# Designing a minibinder for a Streptomyces GntR family regulator

The target is a GntR family transcriptional regulator from Streptomyces, possibly a single domain of it.

Target sequence: MLDFHLDRRSGLPTYLQLARQVEQALRLGMLKPGDQLPTAKEVVGQLAINPNTVHKAYRELDRMGLVEARPGRGTFILRGLGGPTAEQRPKLRDELARWIDAAFADGMEPADVHALFDAVMRARLNPREERPE

Starting minibinder: SDEEYADLRAFIDRLASDPEMRNMYIDQFGQEPYDNLMNFLRNNPDAFLAYVNGEFDEDDPPGGGLTSDQLFAGYMLFRLFLRRRRQ

Backbone model:
């Protein structure tokens, strides 16, 4: 199921880190409508954090319309963020993974990969600025 | 806001008068935690609304003796109540 992690050096409050990880999972299709989030007890066991922090994260997600709390049953994903077909893009995911592998094989570090991806994205959004010559 | 207080008052009345809704809480936690929740909602509406809005210290949440699970379950019932009113 969803595994949370914390960046204890981050300036971001813990409850927002949890909420953002759920958001990311939704964008990537790793969570889908009807899926249940871990209980506060499970997250406390995983991360050794205050259960109120977990509840605060889940309240934030509920306020965003992403989850629905169901009394006695838990907290469930209401809708996705990656669009209706996010989980149905396995070919694009595989192609990106192969591209990333090729970049690492070429000696690029993660920061270089991010920079290249951002540059290509920008070029595709404004093709006249990024013409090769 | 005045709308938030009206919603909370209606929720308190519904939770007290509707066996289906209160038994969702009583079945999970028992009668005494339910009585404690009702006392908290009636006597500390500002604190509950702050909790609903995420305006609380995680290390010192409101609740007048409710556990974190008991308080969050109160929140869950309030959200269910609001969803049913919109339908």
């Amino acid at each position: 199921m969803l595994d949370f992690h914390l960046d204890r050096r981050s300036g971001l409050p813990t409850y927002l880190q949890l909420a953002r990880q759920v958001e990311q999972a939704l964008r990537l299709g790793m969570l889908k409508p009807g899926d249940q989030l871990p209980t506060a007890k499970e997250v406390v066991g995983q991360l050794a954090i205050n259960p109120n922090t977990v509840h605060k994260a889940y309240r934030e997600l509920d306020r965003m319309g992403l989850v629905e709390a169901r009394p006695g049953r838990g907290t469930f994903i209401l809708r996705g963020l990656g669009g209706p077909t996010a989980e149905q893009r396995p070919k694009l995911r595989d192609e990106l993974a192969r591209w990333i592998d090729a970049a690492f094989a070429d000696g690029m570090e993660p920061a270089d990969v991010h920079a290249l991806f951002d540059a290509v994205m920008r070029a595709r959004l404004n093709p006249r600025e990024e013409r090769p010559e | 806001s005045d709308e938030e207080y009206a919603d909370l008052r209606a929720f308190i009345d519904r939770l007290a008068s509707d066996p289906e809704m209160r038994n969702m809480y009583i079945d999970q936690f028992g009668q005494e935690p339910y009585d404690n929740l009702m006392n908290f909602l009636r006597n500390n509406p500002d604190a509950f609304l702050a909790y609903v809005n995420g305006e609380f210290d995680e290390d010192d949440p409101p609740g007048g003796g409710l556990t974190s699970d008991q308080l969050f379950a109160g929140y869950m019932l309030f959200r269910l109540f609001l969803r049913r009113r919109r339908q």

All structures and outcomes here are computed predictions, and none has been checked by experiment.

## E58K

Each trial alters the working design, the best so far, which at first is the starting binder. Its loop residue Glu58 forms a salt bridge with target Lys56, touches Thr53 and makes backbone hydrogen bonds with Asn50 and Asn52. Would the E58K variant be predicted to lose grip on the target?

Yes, its predicted grip loosens greatly, and it cannot be placed reliably on the target. Reversing the charge probably turns attraction to Lys56 into repulsion.

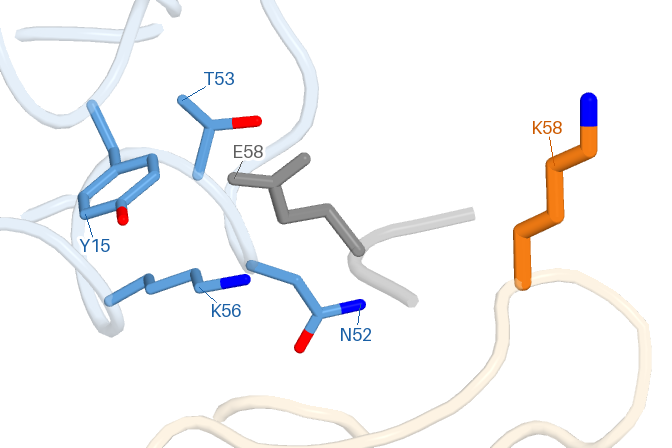
E58K overlaid on the earlier pose near target Tyr15, Asn52, Thr53 and Lys56, with the old side chain gray, the new one orange and target residues blue. The close-ups each come from a single predicted structure, whose polar contacts are dashed; a bond that most other predictions lack is treated as absent in the text.

## E58D

Aspartate shortens binder Glu58, the partner of target Lys56, by one carbon. Is E58D predicted to harm or help the complex?

Neither; it is roughly neutral, and Glu58 stays. Asp58 retains the salt bridge and hydrogen-bonds to Thr53, though the backbone bonds with Asn50 and Asn52 disappear. Charge seems to matter more here than reach.

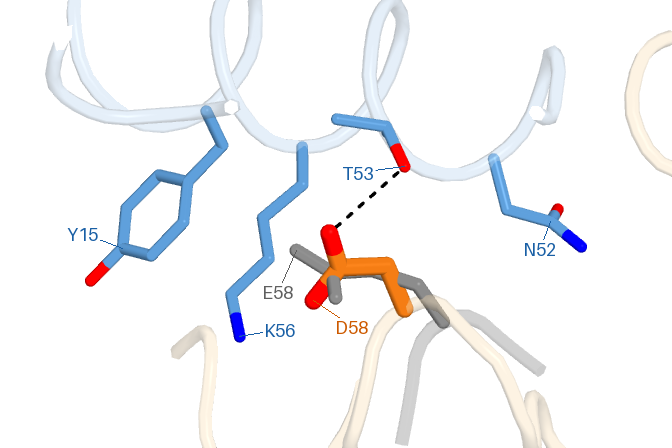
E58D with target Tyr15, Asn52, Thr53 and Lys56.

## F72A

Phe72, in the binder's fifth helix, rests against target His55. Does F72A weaken or strengthen the modelled association?

It weakens the modelled association severely, leaving no dependable binding arrangement. Alanine's methyl group probably cannot cover the surface that the ring buried.

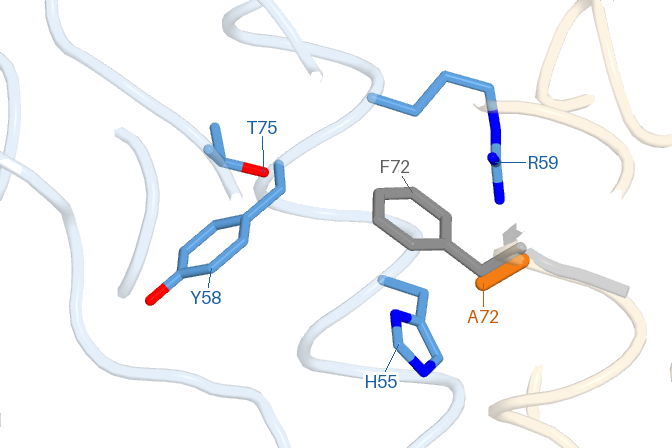
F72A with target His55, Tyr58, Arg59 and Thr75.

## Y75L

One helical turn along, binder Tyr75 lies against target Arg59 and Asp62 and hydrogen-bonds to the latter. Does Y75L show enhanced predicted affinity over the working design?

No, predicted affinity is greatly diminished, and the binder's position becomes uncertain. Leucine is hydrophobic but lacks both the flat ring and the hydroxyl, and either loss could be responsible.

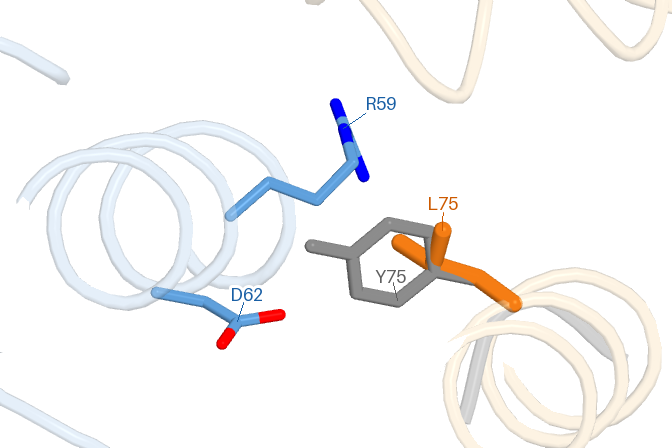
Y75L overlaid on the earlier pose beside target Arg59 and Asp62.

## F56Y

Binder Phe56, in the loop, leans on target Lys56 and shares a backbone hydrogen bond with it. Is the computed effect of F56Y on affinity enhancing, neutral or detrimental?

The computed effect is neutral, so phenylalanine remains. Tyr56 makes the same contacts, and its added hydroxyl apparently finds nothing useful to do.

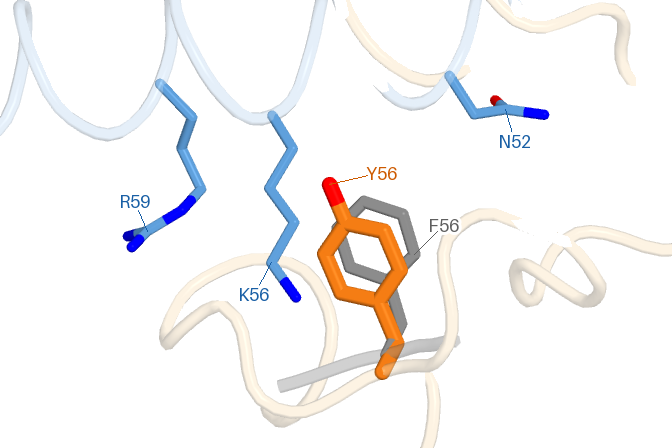
F56Y with target Asn52, Lys56 and Arg59.

## Y75Q

Glutamine offers a polar amide where binder Tyr75 meets target Arg59 and hydrogen-bonds to Asp62. Would the Y75Q variant be expected to lose grip?

Yes, its expected grip is far looser, with no trustworthy placement. Together with the leucine result, this suggests that neither hydrophobicity nor hydrogen bonding alone can replace tyrosine's combination of ring, reach and hydroxyl.

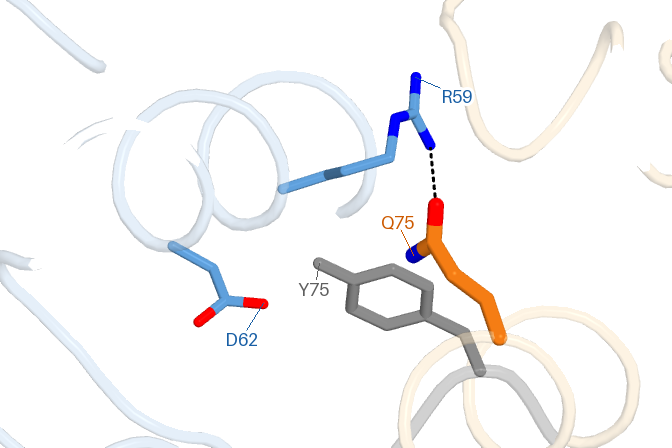
Y75Q with target Arg59 and Asp62.

## R79N

Arg79, further along the binder's fifth helix, forms a salt bridge with target Asp62. Is R79N harmful or helpful to the modelled complex?

It is harmful, and the modelled complex has no well-defined arrangement. Asparagine is short and uncharged, so the lost ion pair is the likely cause.

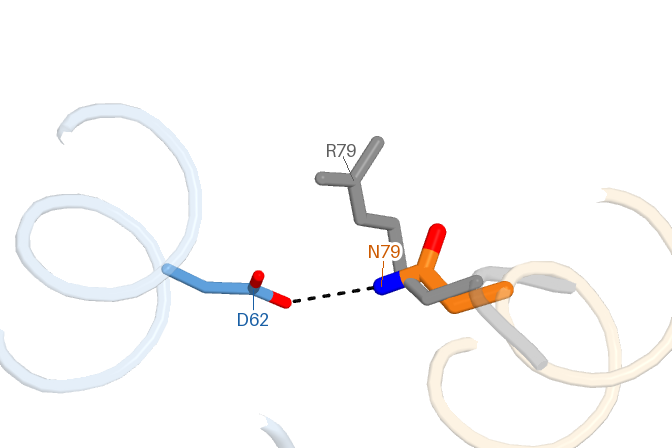
R79N with target Asp62.

## D69L

Binder Asp69, early in the same helix, only grazes target Ala40 and His55. Does D69L weaken or strengthen the predicted association?

It weakens the predicted association sharply, and the docking becomes unreliable. Such light contacts hardly explain so large a loss. A small polar group may be needed beside His55, or aspartate may stabilize the start of the helix.

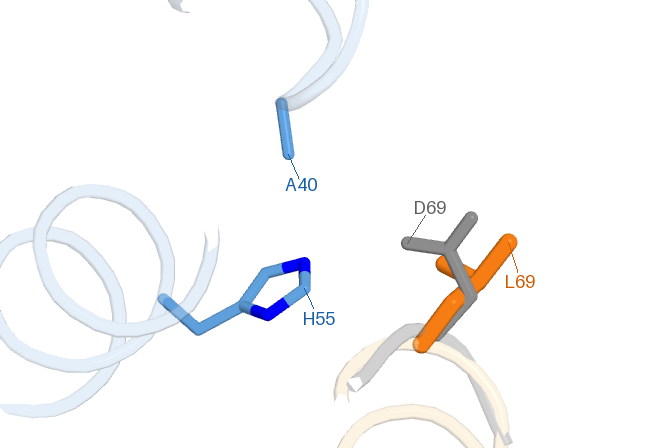
D69L overlaid on the earlier pose near target Ala40 and His55.

## A73F

Ala73, also in the binder's fifth helix, has no consistent contact with the target. Does A73F give enhanced computed affinity?

Yes, computed affinity is enhanced, and Phe73 joins the working design. Its ring settles against Pro71 and Gly72 in a target loop, probably burying surface that alanine could not reach.

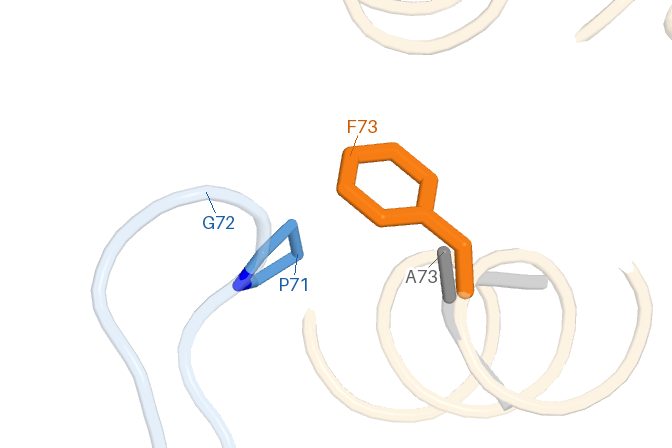
A73F with target Pro71 and Gly72.

## P61E

Binder Pro61, in the loop, sits against target Asn52. Is P61E predicted to be enhancing, neutral or detrimental for affinity?

It is predicted to be enhancing, and Glu61 is carried forward. Yet the new residue makes no lasting target contact. Binder Val52 gains a backbone hydrogen bond to target Arg63, while binder Phe56 stops resting on target Lys56 and Arg59, and binder Asp59 loses its bond to target Asn50. These shifts give no clear explanation, though removing a rigid proline may let the loop settle differently.

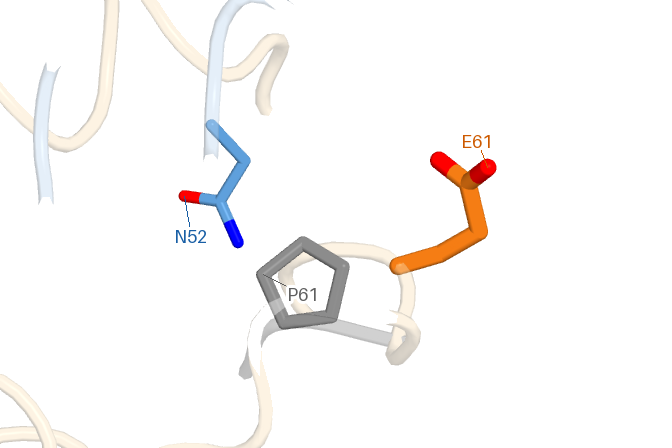
P61E with target Asn52.

## S68I

Ser68, near the start of the binder's fifth helix, touches target Pro51 and Asn52 and hydrogen-bonds to Asn52 and His55. Would the S68I variant lose grip in the predictions?

Yes, its predicted grip loosens greatly. Ile68 retains only a contact with Asn52. A bulky, branched side chain without a hydroxyl seems ill suited to this close, polar spot.

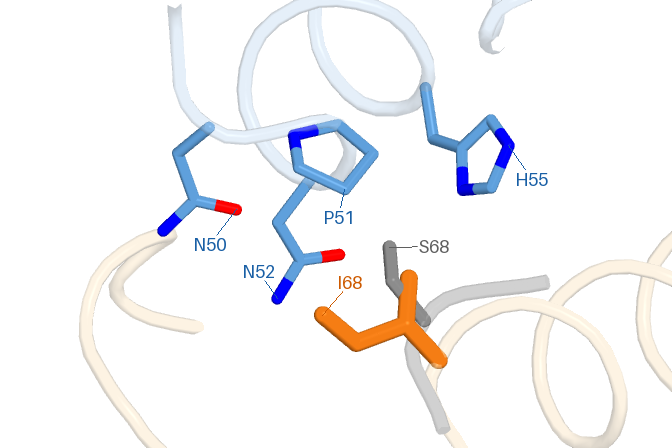
S68I with target Asn50, Pro51, Asn52 and His55.

## N53S

Asn53, in the binder's fourth helix, just brushes target Arg63. Is N53S expected to harm or help the complex?

Neither; it is roughly neutral and is not adopted. Ser53 makes a backbone hydrogen bond with Arg63, but an extra bond at the edge of the interface apparently adds little.

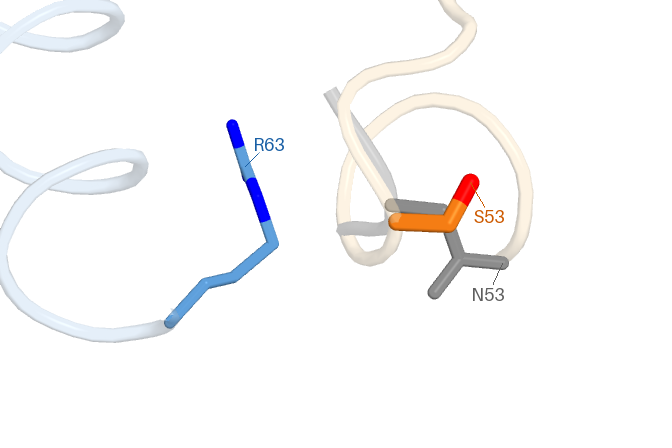
N53S with target Arg63.

## F73W

Tryptophan enlarges the ring of binder Phe73, which covers target Pro71 and Gly72. Does F73W weaken or strengthen the computed association?

It weakens the computed association greatly. Trp73 touches target Ala69, Arg70, Pro71 and Gly74 but leaves Gly72, and binder Arg83 loses its hydrogen bond to the backbone of target Ala69. Despite its wider contacts, the larger ring probably disturbs how the helix sits.

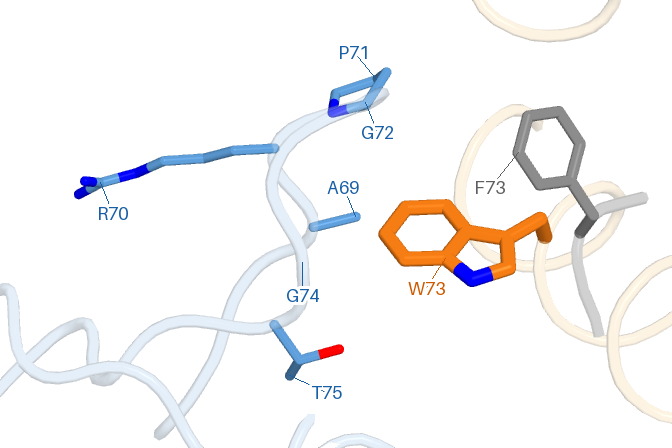
F73W with target Ala69, Arg70, Pro71, Gly72, Gly74 and Thr75.

## F56E

In the working design, binder Phe56 now offers only a backbone hydrogen bond with target Lys56. Does F56E show enhanced predicted affinity?

Yes, predicted affinity is enhanced, and Glu56 is kept. It preserves that bond, lies against Lys56 and forms a salt bridge with target Arg59, while binder Gly54 regains a backbone bond to Lys56. An acid appears to suit this positively charged patch better than an aromatic ring does.

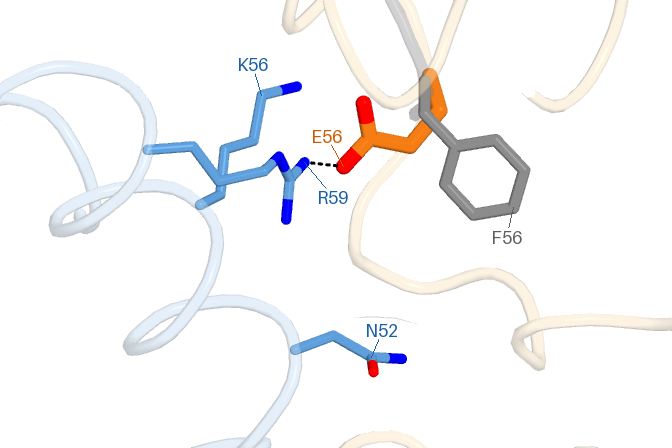
F56E with target Asn52, Lys56 and Arg59.

## E56D

Aspartate shortens binder Glu56, which contacts target Lys56 and pairs with Arg59. Is the modelled effect of E56D on affinity enhancing, neutral or detrimental?

The modelled effect is neutral, and Glu56 stays. Asp56 forms salt bridges with both Lys56 and Arg59, while binder Asp60 and Ser68 lose hydrogen bonds to target Asn52. Either acid seems able to supply the useful charge.

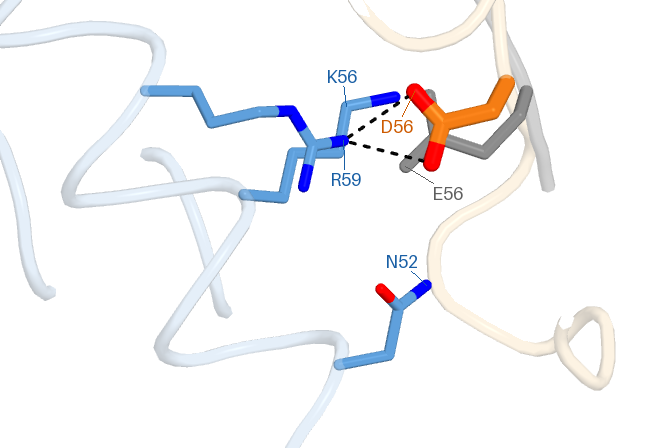
E56D with target Asn52, Lys56 and Arg59.

## G54D

Binder Gly54, in the loop, makes a backbone hydrogen bond with target Lys56. Would the G54D variant be predicted to lose grip?

Yes, its predicted grip loosens. Asp54 forms salt bridges with target Lys56 and Arg59 but also comes close to the negatively charged Glu60. Binder Val52 and Ser68 lose their bonds to target Arg63 and Asn52, respectively. Repulsion, perhaps with the loss of glycine's flexibility, seems to outweigh the new ion pairs.

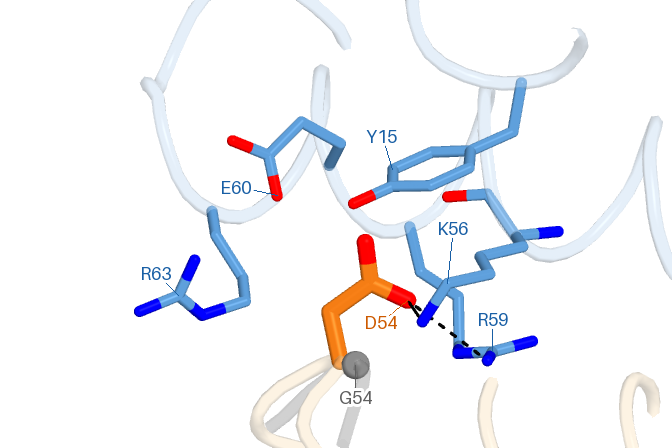
G54D with target Tyr15, Lys56, Arg59, Glu60 and Arg63.

## P62Q

Binder Pro62, another loop residue, makes only glancing contact with target Asn52. Is P62Q harmful or helpful to the computed complex?

Neither; it is roughly neutral, so proline remains. Gln62 hydrogen-bonds to Asn52, while binder Glu58 loses contact with target Thr53. The gain and loss may cancel.

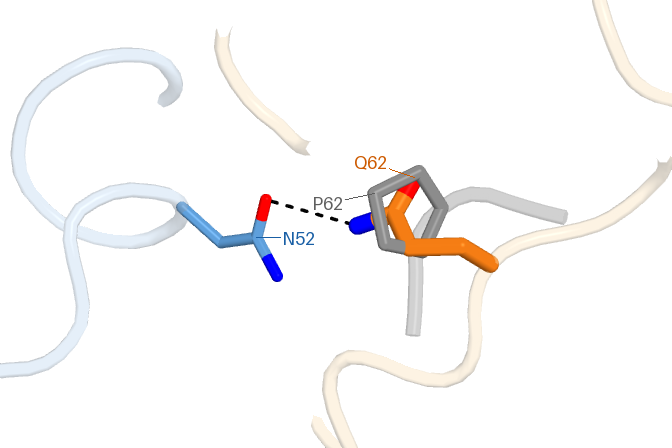
P62Q with target Asn52.

## F73Q

Glutamine puts a flexible polar chain where binder Phe73 meets target Pro71 and Gly72. Does F73Q weaken or strengthen the predicted association?

It is predicted to do neither, and Phe73 is retained. Gln73 still rests on Pro71, though not on Gly72. This suggests that the position needs enough length to reach the proline, without tryptophan's bulk, and that an aromatic ring is optional.

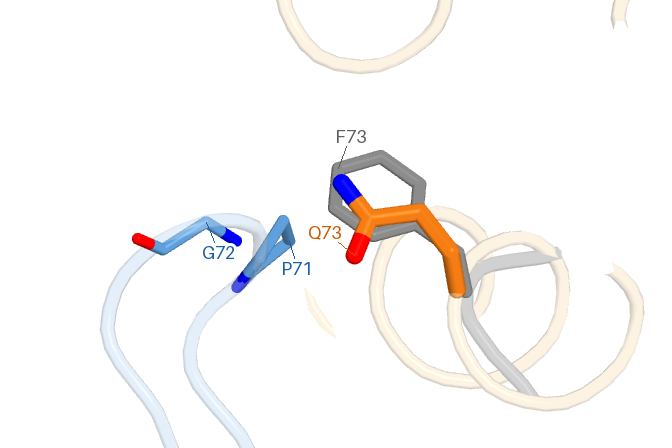
F73Q with target Pro71 and Gly72.

## R83K

Arg83, late in the binder's fifth helix, lies against target Glu68 and forms a salt bridge with it. Does R83K show enhanced computed affinity?

No, computed affinity is comparable, and Arg83 stays. Lys83 makes less close contact but preserves the salt bridge, so positive charge is probably what counts.

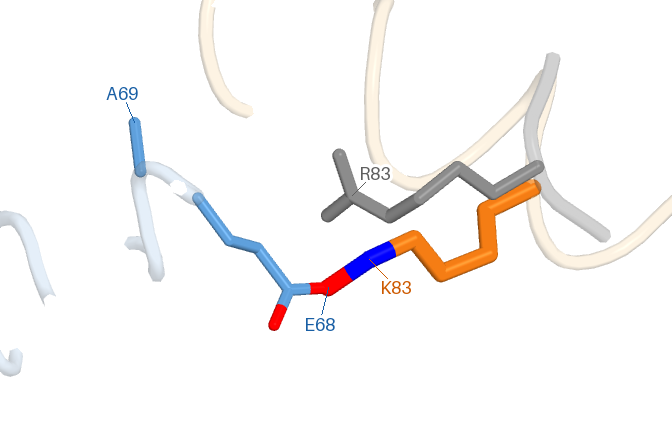
R83K with target Glu68 and Ala69.

## The resulting design

The best design overall is A73F+P61E+F56E. It is predicted to bind far better than the starting binder, and its interface is modelled with confidence.

Final sequence: SDEEYADLRAFIDRLASDPEMRNMYIDQFGQEPYDNLMNFLRNNPDAFLAYVNGEEDEDDEPGGGLTSDQLFFGYMLFRLFLRRRRQ

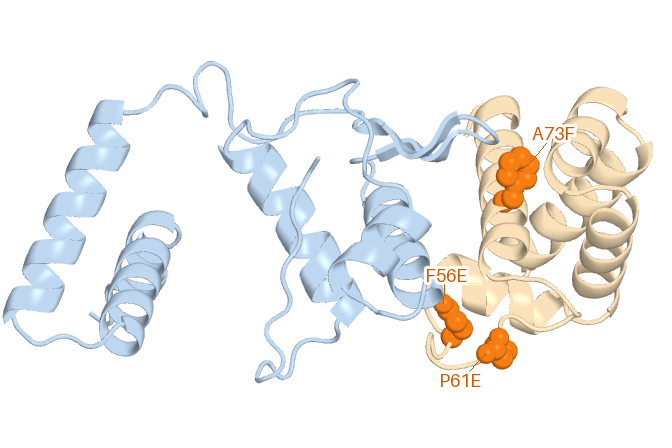
The final complex, with the target pale blue, the binder pale orange and side chains that differ from the start as orange spheres.

## What this target wants from a binder

The predictions favor a helix with aromatic anchors: binder Phe72 against target His55 and Arg59, and binder Tyr75 against target Arg59 and Asp62. Small polar residues at binder positions 68 and 69 hydrogen-bond to target His55. Positive side chains at binder positions 79 and 83 meet target Asp62 and Glu68, with lysine serving as well as arginine at 83.

Target Pro71 offers a surface for binder Met76, Leu77 and Leu80, which these trials leave unchanged, and for position 73, where phenylalanine and glutamine fare alike.

In the binder's loop, the predictions favor either acid at positions 56 and 58, near target Lys56 and Arg59. They also prefer glutamate to proline at 61, for reasons that remain unclear.

They disfavor replacing the anchors with smaller, nonaromatic residues, putting branched hydrophobic side chains at 68 or 69, reversing the charge at 58, removing it at 79, or using tryptophan at 73. Even an acid needs careful placement, since aspartate at binder position 54 approaches target Glu60 and lowers predicted affinity despite its new salt bridges.